Interviewer: The target is arsenate reductase: MEIWINPACSKCRSAISLLDAEGADYTVRRYLEDVPSEDEIRAVLDRLGLEPWDITRTQEAAAKELGLKEWAREAGSRDRWVKALAAHPKLIQRPIITAEDGTAVVARTDEAVRDALSR

The starting binder is a nanobody: EVKLVESGGGLVQPGGSLRLSCAASGFTVNFEYVAWYRQTPGKQRDLVADIFGESEPRYGDSVKGRFTISRDNTKNTVYLQMNSLKPEDTAVYYCTALVRIRGEPGRFRKSWGQGTQVTVSS

A model of the two together, with the target as the first chain:
Amino acid sequence: MEIWINPACSKCRSAISLLDAEGADYTVRRYLEDVPSEDEIRAVLDRLGLEPWDITRTQEAAAKELGLKEWAREAGSRDRWVKALAAHPKLIQRPIITAEDGTAVVARTDEAVRDALSR
Amino acid sequence: EVKLVESGGGLVQPGGSLRLSCAASGFTVNFEYVAWYRQTPGKQRDLVADIFGESEPRYGDSVKGRFTISRDNTKNTVYLQMNSLKPEDTAVYYCTALVRIRGEPGRFRKSWGQGTQVTVSS
């Protein structure tokens, strides 16, 4: 099990607290320090079953600077969105848990964290 | 591999005090997250106290004002000062930390100690 976190994020701390209460084994990636490559972002999106705009924090300064509101959300735009996430990792929604079965979730609720544990 | 070892548990009367220590063996580490959990048989591990980065310590409701978590980064050691102990504090106390994976910046592994028994009984 791997969790992508920003340590300043309360949802990340809540997820860790729940994993620890369950006695889970896991590794942590601070994705703002160890920035994911475009290929790693594509891989995590595949494990999530989501598109890059589904995990983009559109209220970030970088989202406004890039004009992400105006970007098309379609297959032809996918690579453009992935490049934006790799160049501006603060855009990535967190935490993301990759479960033991290789699937992933955006784990912002206790229910989502428990669901990841059950996989 | 980094190993966490708890010490300082034991038998104490109600109202007494104990100080738990958790020492990391191996290479010098900077603890990014440290916590004490406790567990009674048949229950989940309960958060007692934690420190995340440079944030203020956080405490479980039942221990606020009685317990104090601290750390000494020069000794790779985490402490739990336990005052005004109650029978309800009887548990196995576990230390845990996020330990940096050597050679991999921004990646950490969860490490757990084996636990130390605290028994509060007259």

Designer: All structures and binding effects here are computed rather than measured.

Interviewer: Numbering sequentially along each chain, in what direction does valine in place of the binder's Phe108 move binding?

Designer: Sharply downward, by prediction. In CDR3, Phe108 rests against target Val28 and Arg30 and pairs its backbone with Val28. Valine leaves no reliable pose, perhaps because it is too short to cover that strand.

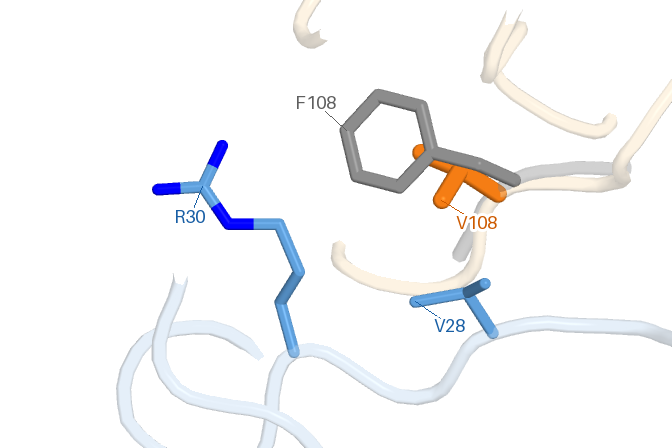
Valine (orange) in place of Phe108 (gray), with target Val28 and Arg30 (blue). The close-ups each come from a single predicted structure, whose polar contacts are dashed; the text goes by what most predictions agree on, which may be fewer bonds.

Interviewer: Is the candidate with glutamate in place of Arg107 better than the parent, worse, or the same?

Designer: Worse, as modelled. This CDR3 arginine forms salt bridges with target Glu2, Asp34 and Glu40. Glutamate loses them and puts negative charge near Glu2, probably causing repulsion.

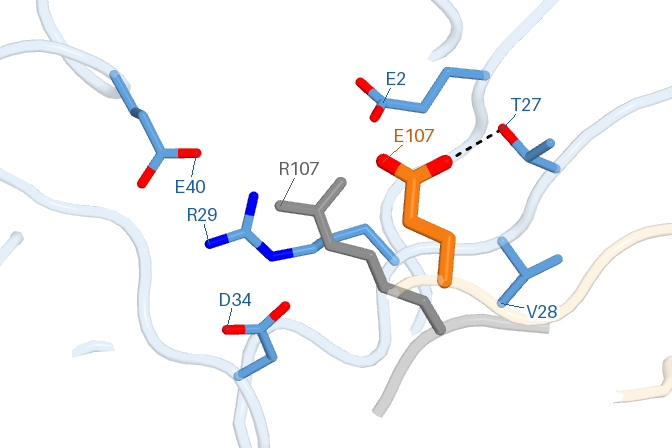
Glutamate in place of Arg107, with target Glu2, Arg29, Asp34 and Glu40.

Interviewer: Are leucine in place of Arg58 and histidine in place of Arg107 likely to hurt?

Designer: No, predicted binding stays about the same. Neither residue at CDR2 position 58 makes steady contact. His107 gives up the salt bridges but touches target Arg29 and hydrogen-bonds to Asp34, while binder Arg100 and Gly106 gain bonds to target Glu33, which may compensate.

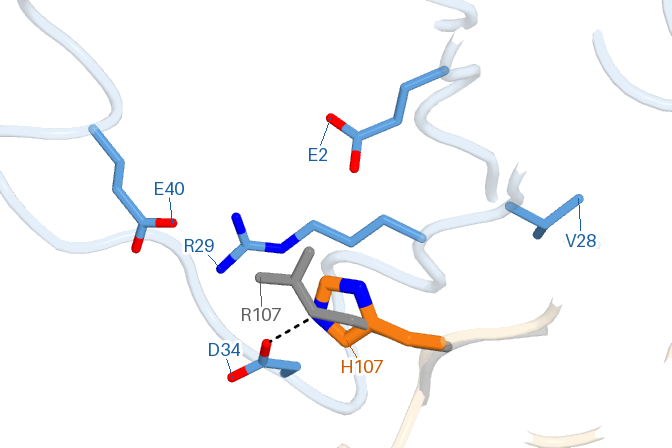
Histidine in place of Arg107, with target Arg29 and Asp34.

Interviewer: Is threonine in place of Arg109 a favorable mutation?

Designer: Neutral, in the predictions. Arg109, in CDR3, leans on target Thr27, which threonine only grazes. Elsewhere, binder Asp50 gains a salt bridge to target Arg13, and binder Arg45 loses its backbone bond to target Ala21.

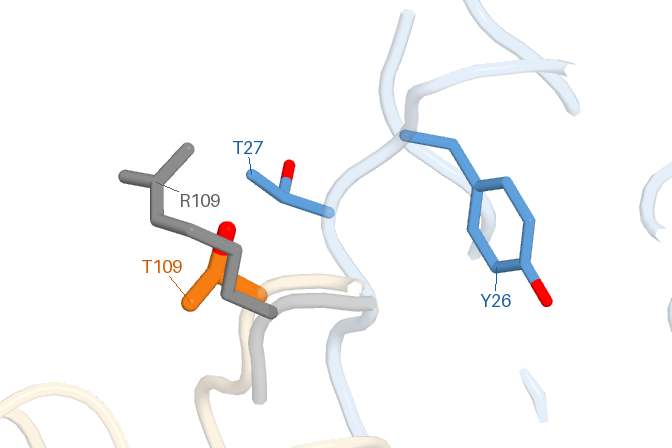
Threonine in place of Arg109, with target Tyr26 and Thr27.

Interviewer: Is binding lower or higher with phenylalanine in place of Arg107?

Designer: Neither; it is computed to be essentially the same. The ring lies against target Arg29 and Asp34. That contact, plus relief from arginine's like charge beside Arg29, may offset the lost salt bridges.

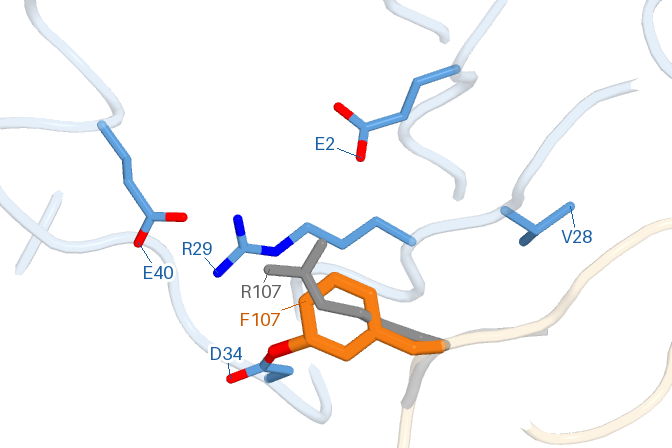
Phenylalanine in place of Arg107, with target Arg29 and Asp34.

Interviewer: Should I worry about glycine in place of Arg109?

Designer: No, it is expected to leave binding alone. Glycine just brushes target Tyr26 and Thr27, as threonine does, so this side chain seems dispensable. The starting design remains the parent.

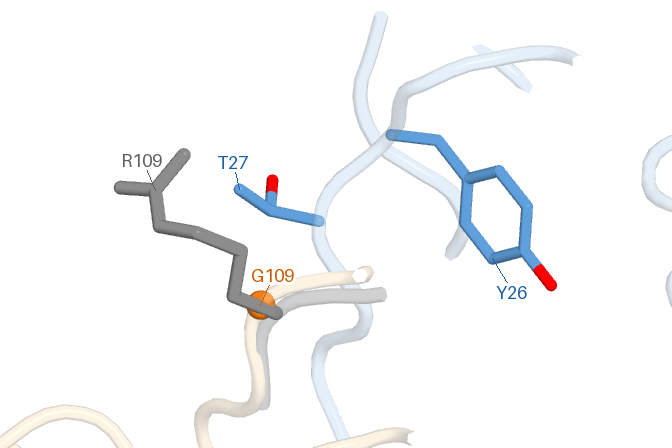
Glycine in place of Arg109, with target Tyr26 and Thr27.

Interviewer: Which way, if any, does leucine in place of Phe52 move binding?

Designer: Upward, by prediction, and this candidate becomes the parent. Neither residue at this CDR2 position touches the target consistently, so the contacts don't explain the gain.

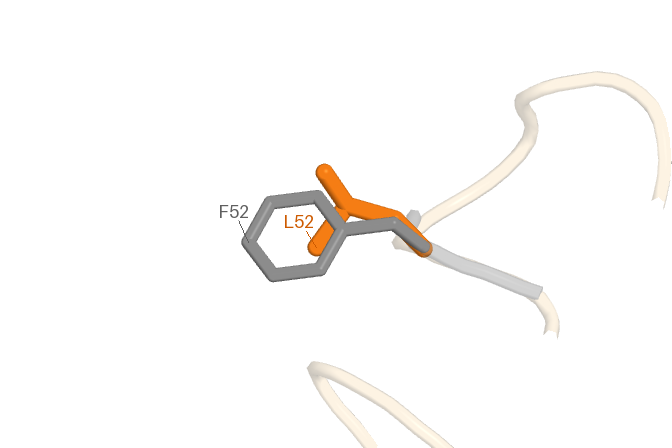
Leucine in place of Phe52, with the old binder laid onto the new pose.

Interviewer: How do aspartate in place of Glu32 and tyrosine in place of Lys110 compare with that parent?

Designer: Far worse, as modelled. In CDR1, Asp32 keeps the salt bridge to target Arg30 but sits near the target's negative Glu33. In CDR3, Tyr110 trades a salt bridge to target Asp20 and a backbone bond to Tyr26 for contact with Ile5, Ile16 and Val28, and the binder shifts. Losing lysine's anchorage may matter, but the mutations aren't separated.

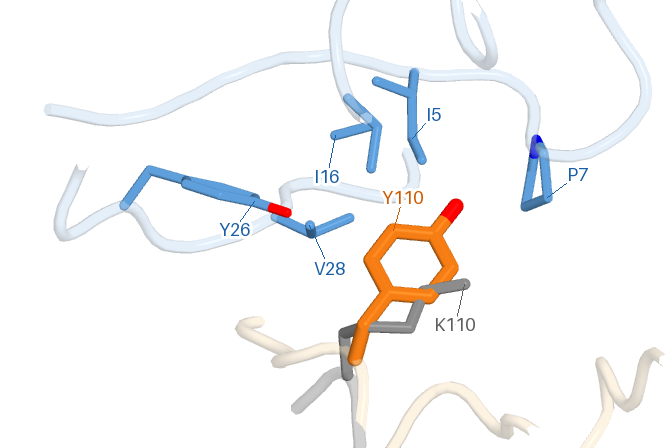
Tyrosine in place of Lys110, old binder overlaid on the new pose, with target Ile5, Ile16, Tyr26 and Val28.

Interviewer: Take serine in place of Val29, glycine in place of Glu56, tyrosine in place of Phe108 and serine in place of Arg109. Are they likely to hurt?

Designer: Yes, predicted binding falls. Tyr108 keeps phenylalanine's contacts and adds a hydrogen bond to target Glu33; the other new residues make little or no contact. Binder Lys110 loses its backbone bond to target Tyr26, but contacts form elsewhere, leaving the cause unclear.

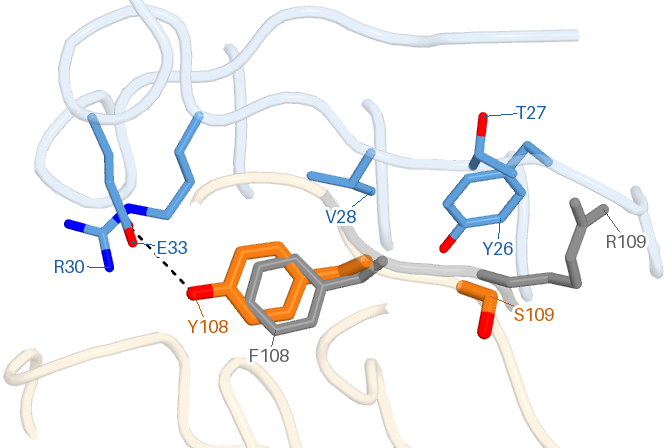
Tyrosine in place of Phe108 and serine in place of Arg109, with target Tyr26, Val28, Arg30 and Glu33.

Interviewer: Are leucine in place of Phe31 and methionine in place of Ser55 favorable?

Designer: Yes, the predictions favor them, and both carry forward. Position 31, in CDR1, makes no lasting contact either way. Neither does Ser55 in CDR2, but the longer, flexible methionine reaches target Ala8, Cys9, Ser10 and Arg13. The binder shifts, its Tyr33 meeting target Ile16 as its Gln44 and Arg45 leave target Ala21. Methionine's reach plausibly helps, though its effect isn't isolated.

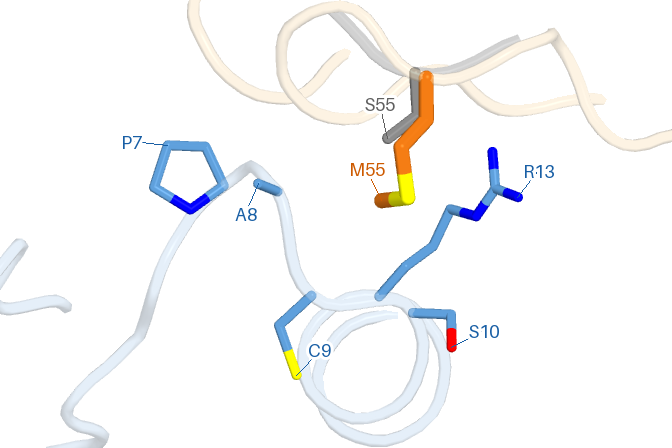
Methionine in place of Ser55, old binder overlaid on the new pose, with target Ala8, Cys9, Ser10 and Arg13.

Interviewer: Is binding lower or higher with valine in place of Leu52, isoleucine in place of Gly53, asparagine in place of Thr96 and alanine in place of Gly106?

Designer: Lower, as computed. In this parent, Leu52 nestles against target Pro7, Cys12, Arg13 and Ile16; the shorter valine reaches only Arg13, and Ile53 makes no steady contact. Asn96 gains a hydrogen bond to target Asp20, and Ala106 keeps the backbone pairing with target Arg30. Thinner CDR2 packing may be the cost.

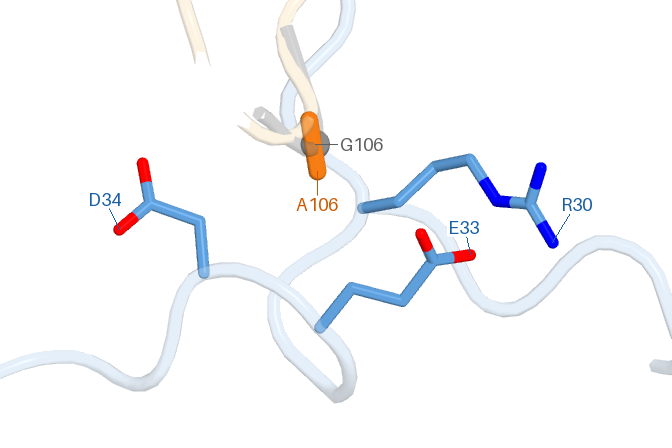
Alanine in place of Gly106, with target Arg30, Glu33 and Asp34.

Interviewer: Should I worry about asparagine in place of Tyr33, aspartate in place of Pro57, lysine in place of Arg100 and methionine in place of Phe108?

Designer: Yes, binding is predicted to worsen. The pose moves, position 33 lets go of target Ile16, and position 100 loses its salt bridge to target Glu33. Met108 keeps the backbone bond but not the ring's contact with target Val28 and Arg30. Any of these losses could contribute.

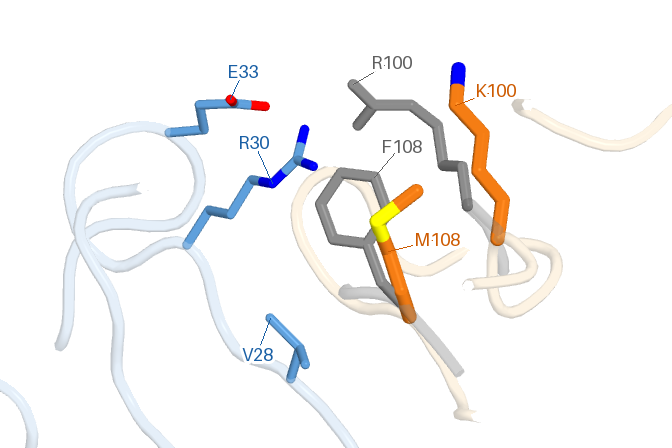
Methionine in place of Phe108 and lysine in place of Arg100, with target Val28, Arg30 and Glu33.

Interviewer: Where does binding go with threonine in place of Tyr33, isoleucine in place of Arg58, valine in place of Leu98 and serine in place of Arg107?

Designer: Steeply downward, by prediction, with no dependable pose. The parent's residues touch target Ile16, Arg13, Val28 and Arg29, respectively, and Arg107 also bridges to target Glu2 and Asp34. Shrinking them all probably removes too much support.

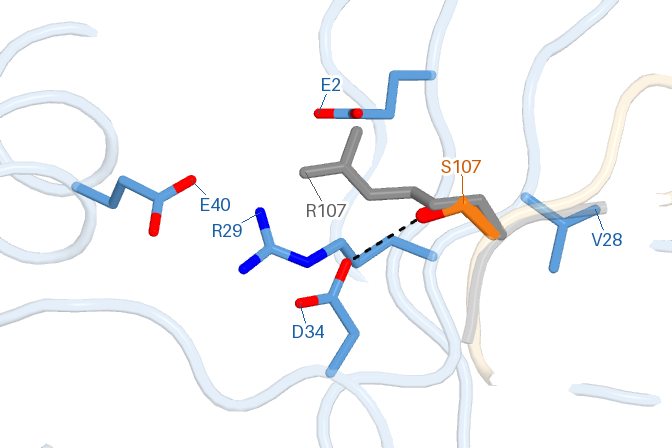
Serine in place of Arg107, with target Glu2, Arg29 and Asp34.

Interviewer: Consider asparagine in place of Thr96, phenylalanine in place of Leu98, isoleucine in place of Gly106 and tyrosine in place of Arg107. Better, worse, or the same?

Designer: Far worse, as modelled, and the binder cannot be placed reliably. In the parent, Leu98 touches target Val28 and Gly106 bonds to target Arg30 and Glu33. Bulkier residues might crowd this stretch of CDR3, but without a pose that is conjecture.

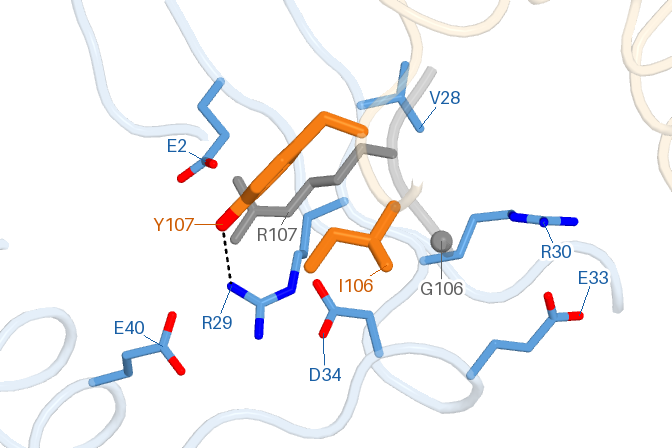
Tyrosine in place of Arg107 and isoleucine in place of Gly106, with target Arg29, Arg30, Glu33 and Asp34.

Interviewer: Are glycine in place of Val29, leucine in place of Glu32, tyrosine in place of Phe108 and serine in place of Arg109 likely to hurt?

Designer: No, they are predicted to help, giving a new parent. Leu32 gives up the salt bridge to target Arg30 but lies against both it and target Pro7. Tyr108 preserves the ring's contacts, while Gly29 and Ser109 have no steady partner. Tyr108 and Ser109 also appear in an earlier, unfavorable candidate, which hints at leucine's nonpolar contact, but the parent and position 29 differ too.

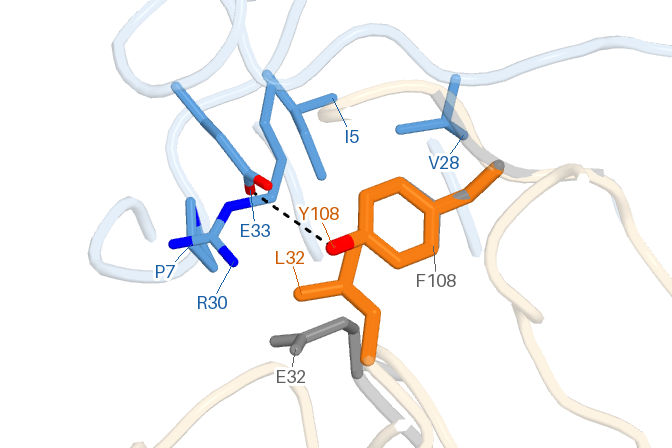
Tyrosine in place of Phe108 and leucine in place of Glu32, with target Pro7, Val28 and Arg30.

Interviewer: Which candidate is best overall?

Designer: That one, with a confidently modelled interface and far better predicted binding than the start. It carries Gly29, Leu31, Leu32, Leu52, Met55, Tyr108 and Ser109: EVKLVESGGGLVQPGGSLRLSCAASGFTGNLLYVAWYRQTPGKQRDLVADILGEMEPRYGDSVKGRFTISRDNTKNTVYLQMNSLKPEDTAVYYCTALVRIRGEPGRYSKSWGQGTQVTVSS

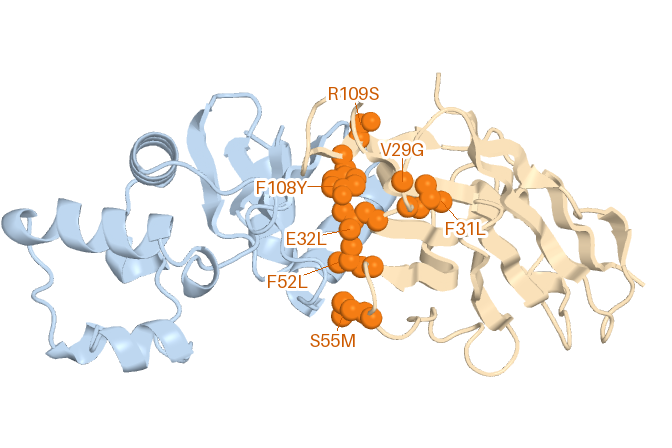
The final complex, target pale blue and binder pale orange, with side chains that differ from the start as orange spheres.

Interviewer: What does this target want from a binder?

Designer: The predictions favor a CDR3 whose backbone at 106 and 108 pairs with the target strand at Arg30 and Val28, with an aromatic ring at 108. They favor keeping binder Leu98, Gly106 and Lys110, the last facing target Asp20, and Tyr33 against target Ile16. They also favor nonpolar side chains with reach, leucine at 32 and 52 and methionine at 55, covering the target's loop and helix from Pro7 to Ile16. Much of this rests on combined mutations.

Binder position 109 appears permissive, and 107 accepts arginine, histidine or phenylalanine. The predictions disfavor negative charge at 107, a small side chain such as valine at 108, and shrinking or enlarging several contact residues at once.